Designing a nanobody against a bacterial dehydratase

A helical tryptophan, with glutamates and small hydrophobic residues for neighbours, marks this site on 4a-hydroxytetrahydrobiopterin dehydratase from Alicyclobacillus. The binder is a 113-residue nanobody. Every structure and binding outcome here is a computer prediction, not a measurement.

Target sequence: MDTPVIEEVLQEWLQEHRDWSRQDKRIRKRFRFKTFPESIQFVNQVAEIAEEHNHHPFIQIDFRVVTLELTSWHARGITVLDLQLADKYDALVED

Starting nanobody: DVQLQASGGGSVQAGGSLRLSCVASQNLDNIFMLGWYRQVPGSQRERVALIRDASTKYAGSVEGRFTISRDNAKNSIYLQMNNLKPEDSAVYYCRAWATGAYWGQGTQVTVSS

This is the structural model for those sequences.
């Protein structure tokens, strides 16, 4: 689906996902790990999900901190897919 | 547009159970989040439960007593309400989030002591 979510949807999603923030047309979250290998393992798991859906986040690795940033360039905004993938990335670190 | 039709409300004595249903006009693949809210007259709607994929979230006042679930084959979501209390009395609404956000019509739940 190539249509951005309406602002109400985005704001309500953010209210339920307080660790995610929004800047303009991107959503972003920092994931902190106890060790560098754990951060790399997380990045590999993210890569698998991104390849499966053919939709890739921006990934920044600062030692034990991984920052993910999602947007849909083709839609010029945040789509349902971006929000679904953000939920999948959260699930990688939730027990 | 997604149209939602909620049902299953009614009157029950405290300690009883009810199951609410909400049927969507289109399949649920396009809907990334679903929820149940409730409202008493004069108050804002209160979020009761949310469901995404297999992840659920509940208001503290209903945790352990209410269960949200979905059946994609029937385009439906449910709220199983057990051990009902008088303070659970409200109009209950389902909500769906896709590119837009949509409300169902309310169904009244009345719990008598």
């Amino acid at each position: 689906m190539d249509t951005p979510v309406i602002e109400e949807v985005l704001q309500e999603w953010l209210q339920e996902h307080r660790d995610w923030s929004r800047q303009d047309k991107r959503i972003r979250k920092r994931f902190r790990f106890k060790t560098f290998p754990e951060s790399i393992q997380f990045v590999n798991q993210v890569a698998e999900i991104a390849e499966e859906h053919n939709h890739h986040p921006f990934i920044q690795i600062d030692f034990r901190v991984v920052t993910l940033e999602l947007t849909s360039w083709h839609a010029r905004g945040i789509t349902v897919l971006d929000l679904q993938l953000a939920d999948k990335y959260d699930a990688l670190v939730e027990d | 547009d997604v149209q939602l039709q909620a049902s299953g409300g009614g009157s029950v004595q405290a300690g009883g159970s009810l199951r609410l249903s909400c049927v969507a006009s289109q399949n649920l693949d396009n809907i990334f989040m679903l929820g149940w809210y409730r409202q008493v007259p004069g108050s804002q709607r209160e979020r009761v439960a949310l469901i995404r994929d297999a992840s659920t979230k509940y208001a503290g006042s209903v945790e352990g007593r209410f269960t949200i679930s979905r059946d994609n084959a029937k385009n439906s979501i449910y709220l199983q309400m057990n051990n009902l209390k008088p303070e659970d009395s409200a109009v209950y609404y389902c909500r769906a989030w896709a590119t837009g956000a949509y409300w169902g019509q309310g169904t009244q739940v009345t719990v008598s002591s």

Numbering runs sequentially along each chain, without an antibody scheme. Each step makes replacements in the parent sequence, meaning the best nanobody so far.

Step 1. Gly100 in CDR3 grazes the target's Ile6 and Val9. Does alanine in place of Gly100 give better affinity than the parent sequence has? Prediction: Yes, better affinity, and Ala100 is kept. Its methyl group rests against Ile6, probably adding hydrophobic contact.

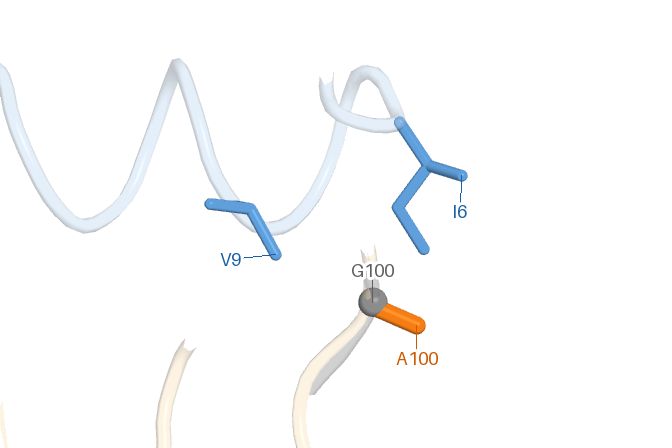
Alanine (orange) in place of Gly100 (gray), with the target's Ile6 and Val9 in blue. Dashes in these pictures mark polar contacts in a single prediction; the text goes by what most predictions agree on, which may be fewer bonds.

Step 2. Lys57 in CDR2 forms a salt bridge with target Glu16 and hydrogen-bonds to its backbone, while Ala98 in CDR3 brushes target Val5, Val9 and Val80. Do phenylalanines in place of Lys57 and Ala98 strengthen the binder's hold? Prediction: No, binding gets far weaker. No reliable pose emerges, and either lost charge or added bulk could be responsible.

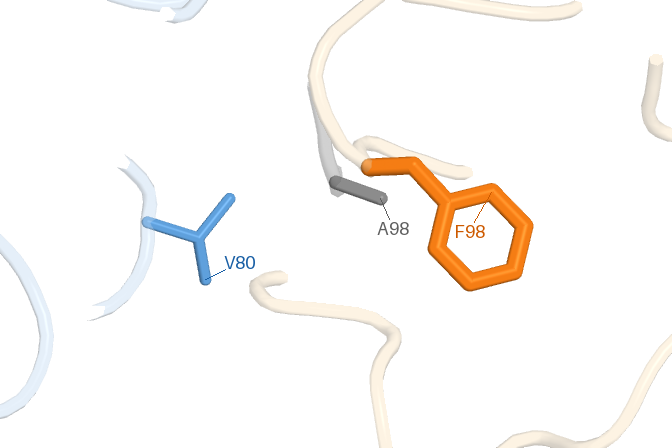
Phenylalanine in place of Ala98, with target Val80.

Step 3. In CDR1, Asn30 skims target Val80, and Phe32 lies against target Val9, Trp13, Val80, Leu83 and Gln84. How do glycine in place of Asn30 and valine in place of Phe32 affect the thermodynamic favourability of binding? Prediction: It goes up, and both are kept. Gly30 makes only glancing contact, while Val32 retains Val80 and Leu83. This patch may accommodate a compact side chain more comfortably than a ring.

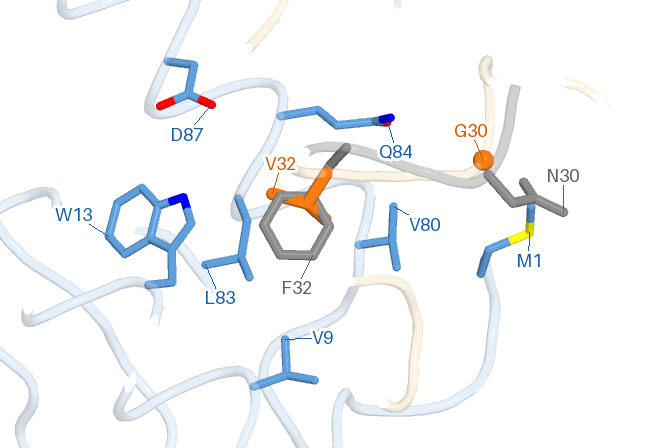
Valine in place of Phe32 and glycine in place of Asn30, with target Trp13, Val80, Leu83 and Gln84.

Step 4. Lys57 pairs with target Glu16, and Ala101 in CDR3 lightly meets target Ile6, Glu8 and Val9. What is the outcome of arginine in place of Lys57 and tryptophan in place of Ala101? Prediction: Greatly impaired binding. Arg57 preserves lysine's contacts and Trp101 leans on Val9, but the binder's Arg95 loses its salt bridge to Glu8, which may contribute.

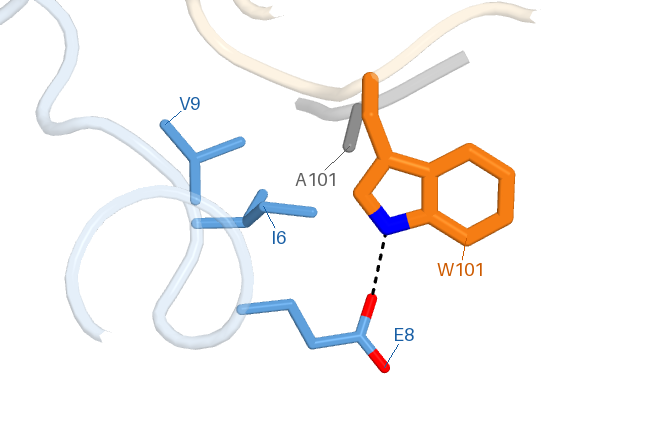
Tryptophan in place of Ala101, with target Ile6, Glu8 and Val9.

Step 5. Ala101 sits just within reach of target Ile6, Glu8 and Val9. Is the nanobody a worse binder with serine in place of Ala101? Prediction: Yes, far worse. Ser101 brushes only Val9, a small shift in contacts that does not explain so large a loss.

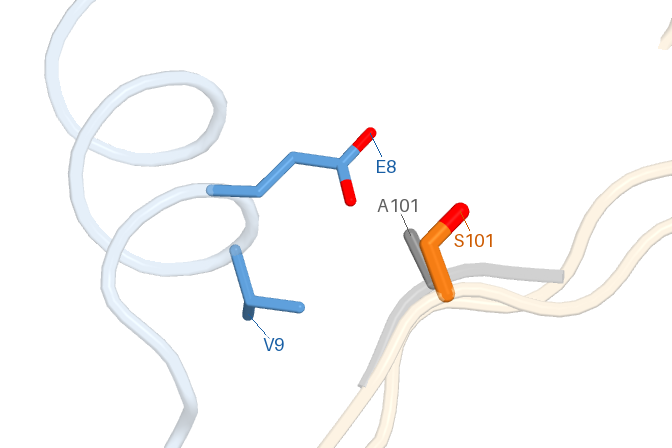
Serine in place of Ala101, with target Glu8 and Val9.

Step 6. In CDR3, Arg95 forms salt bridges with target Glu8 and Glu12, and Ala100 rests on target Ile6. Do tyrosine in place of Arg95 and glycine in place of Ala100 improve affinity? Prediction: No, far poorer affinity. The binder cannot be placed with confidence. Glycine undoes step 1, and neutral tyrosine probably suits the acidic pair poorly, though their shares cannot be separated.

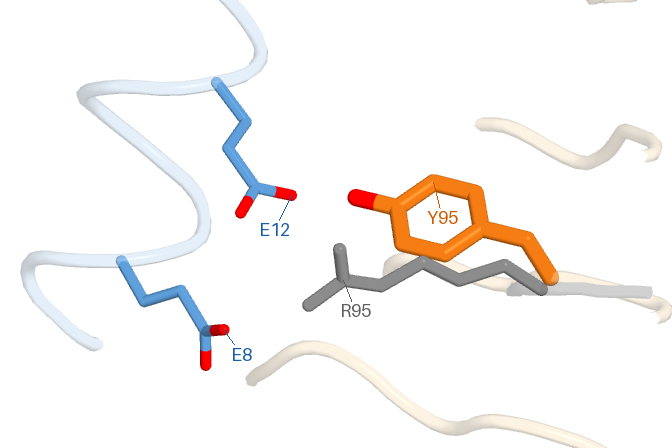
Tyrosine in place of Arg95, laid onto the earlier design's pose, with target Glu8 and Glu12.

Step 7. Ala101 has only faint contact with target Ile6, Glu8 and Val9. Does arginine in place of Ala101 strengthen binding? Prediction: No, binding gets weaker. Arg101 lies against Glu8 and pairs with target Glu12, while the binder's Arg95 loses Glu8. The arginines may compete for the same acids.

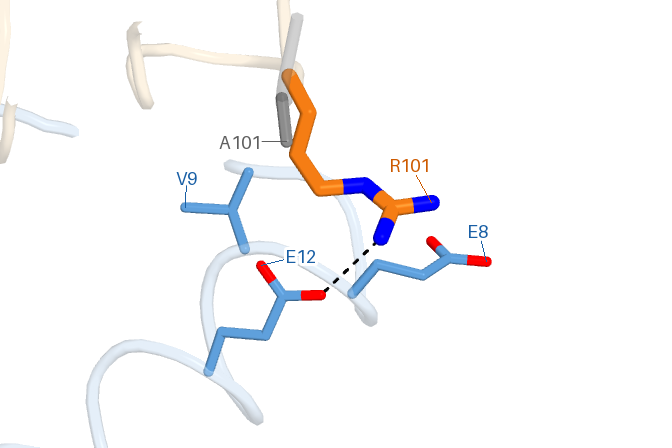
Arginine in place of Ala101, with target Glu8, Val9 and Glu12.

Step 8. Met33 in CDR1 nestles against target Trp13 and Glu16, and Leu50 in CDR2 also meets Glu16. How does the favourability of binding respond to tyrosines in place of Met33 and Leu50? Prediction: It goes down sharply. No dependable pose remains, perhaps because one or both rings crowd the target helix.

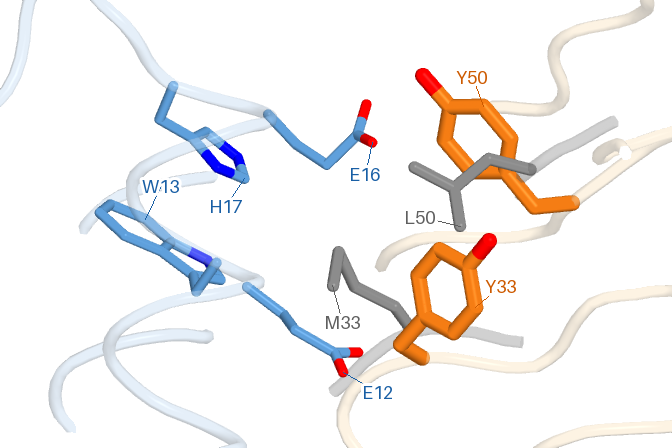
Tyrosines in place of Met33 and Leu50, with target Glu12, Trp13, Glu16 and His17.

Step 9. Lys57 holds target Glu16, while Ala98 skims target Val5, Val9 and Val80. What comes of leucine in place of Lys57 and threonine in place of Ala98? Prediction: Impaired binding. Thr98 keeps the same light contacts, but Leu57 hardly reaches Glu16. The lost salt bridge and hydrogen bond are a plausible cause, though neither replacement is tested alone.

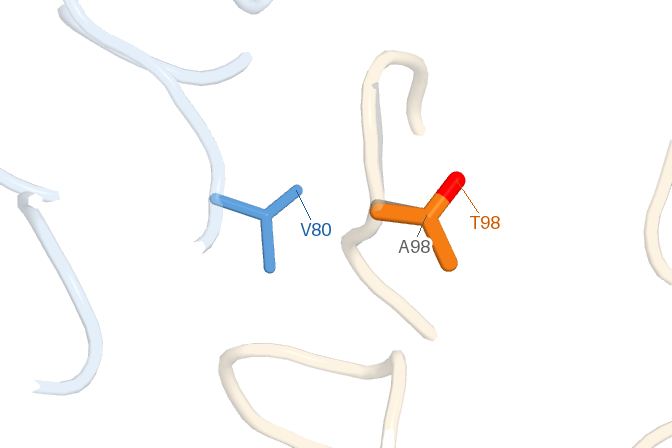
Threonine in place of Ala98, with target Val80.

Step 10. Arg52 in CDR2 lies against target His17 and hydrogen-bonds to it. Does glycine in place of Arg52 make a worse binder? Prediction: No, it binds about the same, and Arg52 stays. Gly52 only grazes target Asp87, and binder Lys57 loses its salt bridge. However, binder Asp53, Ala54 and Ser55 gain hydrogen bonds to Asp87, which may compensate.

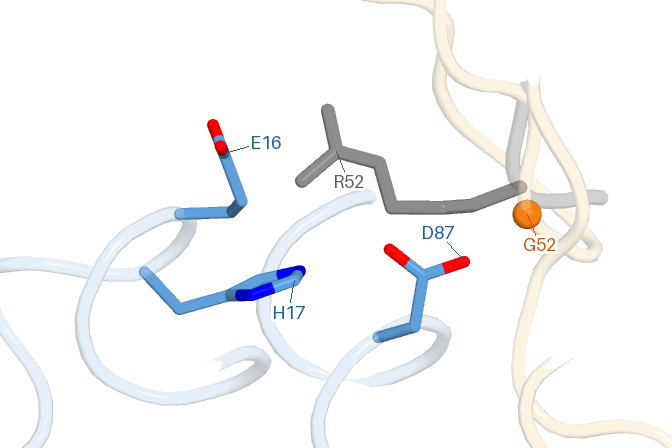
Glycine in place of Arg52, with target Glu16, His17 and Asp87.

Step 11. Met33 contacts target Trp13 and Glu16, and Ala100 contacts target Ile6. Do isoleucines in place of Met33 and Ala100 give better affinity? Prediction: No, much poorer affinity. The pose becomes uncertain. Isoleucine branches close to the backbone and may fit badly at either position.

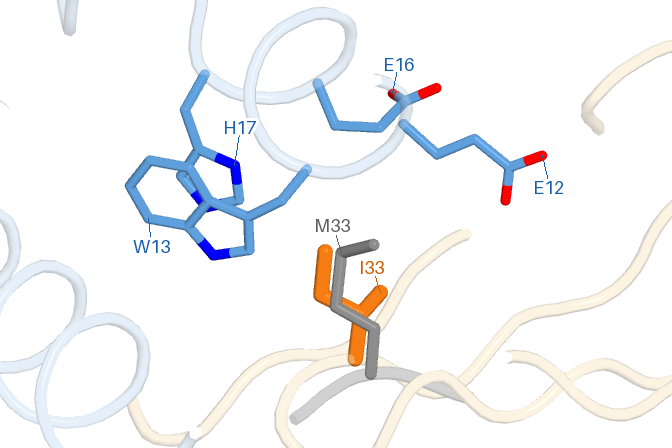
Isoleucine in place of Met33, with target Glu12, Trp13, Glu16 and His17.

Step 12. Asp53 in CDR2 forms a salt bridge with target Lys88. Does glutamate in place of Asp53 tighten the hold? Prediction: No, binding stays roughly where it is, and the parent sequence stands. Glu53 keeps the bridge and adds packing against Lys88, apparently to little benefit.

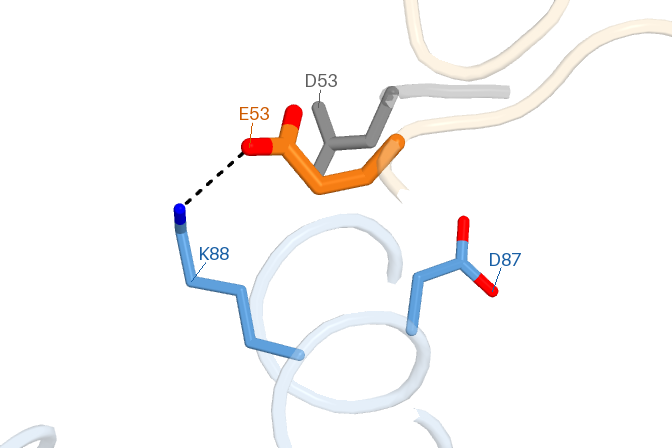
Glutamate in place of Asp53, with target Asp87 and Lys88.

Step 13. Gly30 brushes target Val80 and Gln84. How does asparagine in place of Gly30 affect the favourability of binding? Prediction: It is essentially unaffected, and Gly30 stays. Asn30 makes only faint contacts with those residues and target Met1. This reversal points to Val32 as the source of the gain in step 3.

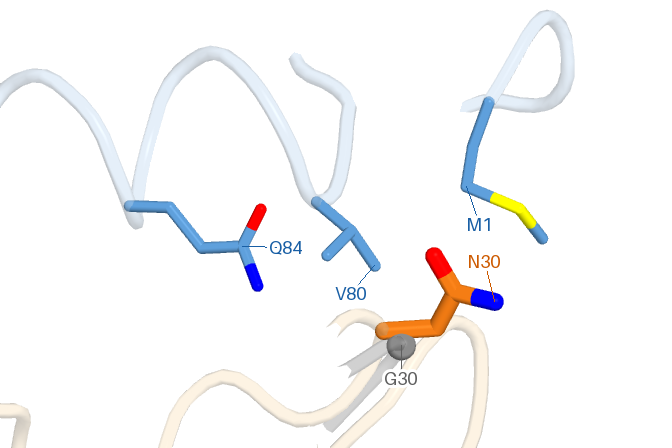
Asparagine in place of Gly30, with target Met1, Val80 and Gln84.

Step 14. Val32 sits against target Val80 and Leu83, while Ser55 in CDR2 has no lasting contact. What follows from phenylalanine in place of Val32 and threonine in place of Ser55? Prediction: Severely impaired binding. Thr55 finds no steady partner. Phe32 regains its broad contacts and binder Arg52 pairs with target Asp87, but binder Met33 loses target Trp13. The ring may displace Met33, although a cost from threonine cannot be excluded.

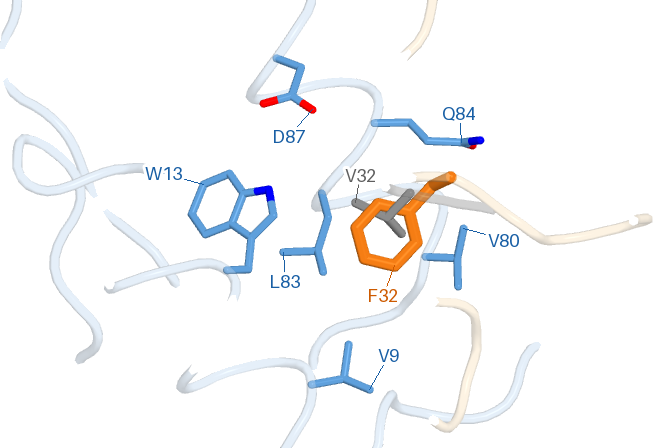
Phenylalanine in place of Val32, with target Val9, Trp13, Val80, Leu83 and Gln84.

Step 15. Ile31 in CDR1 grazes target Gln84, and Asp53 pairs with target Lys88. Is the binder worse with phenylalanine in place of Ile31 and glycine in place of Asp53? Prediction: No, it binds better, and both are kept. The backbones of Phe31 and Gly53 hydrogen-bond to target Gln84 and Asp87 respectively, and binder Val32 now reaches target Trp13. The loops may settle closer, though neither replacement can be credited alone.

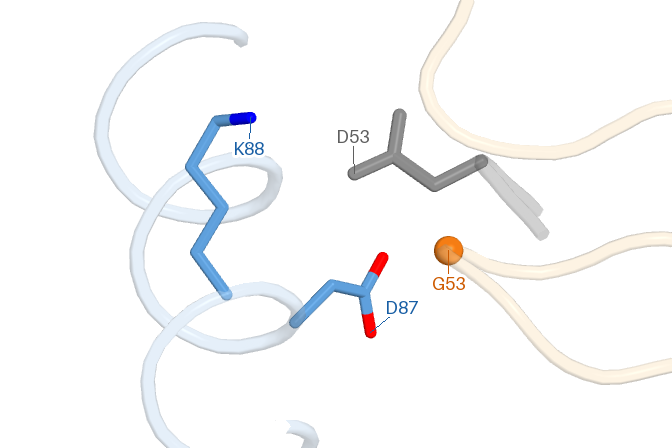
Glycine in place of Asp53, with target Asp87 and Lys88.

Step 16. Val32 contacts target Trp13, Val80 and Leu83, and Gly53 bonds to target Asp87. Do isoleucine in place of Val32 and arginine in place of Gly53 improve affinity? Prediction: No, poorer affinity. Ile32 keeps the same partners, while Arg53 loses the backbone bond and brings positive charge near target Lys88. Repulsion may contribute, as may isoleucine's extra bulk.

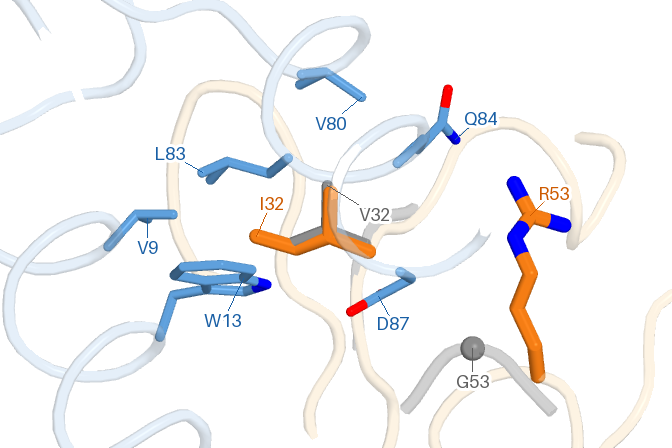
Isoleucine in place of Val32 and arginine in place of Gly53, with target Trp13, Val80, Leu83 and Asp87.

The best design comes from step 15 and carries Gly30, Phe31, Val32, Gly53 and Ala100. It is predicted to bind far better than the starting nanobody, with a confidently modelled interface.

Final nanobody: DVQLQASGGGSVQAGGSLRLSCVASQNLDGFVMLGWYRQVPGSQRERVALIRGASTKYAGSVEGRFTISRDNAKNSIYLQMNNLKPEDSAVYYCRAWATAAYWGQGTQVTVSS

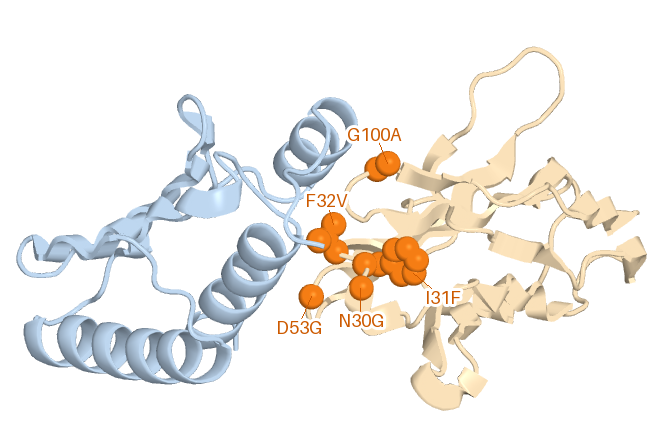
The final complex, with the target pale blue, the binder pale orange and side chains that differ from the start as orange spheres.

The predictions favour positive charge facing the target's acidic helix: binder Arg95 for Glu8 and Glu12, and Lys57 and framework Arg47 for Glu16. On the hydrophobic surface they favour modest side chains, with binder Val32 against Trp13, Val80 and Leu83, flexible Met33 against Trp13, and Ala100 against Ile6. Binder Leu50 and Trp97 add packing against Glu16 and Val9 respectively. The binder's backbone completes the interface, with hydrogen bonds from Thr99 to Ile6, from Asp29 and Phe31 to Gln84, and from Gly53 to Asp87.

The predictions also favour keeping Ala101, where every variant tried fares worse. Judging mostly from paired replacements, they argue against a ring at binder position 32, aromatic or branched residues at 33, neutral residues at 57 or 95, and positive charge beside the target's Lys88.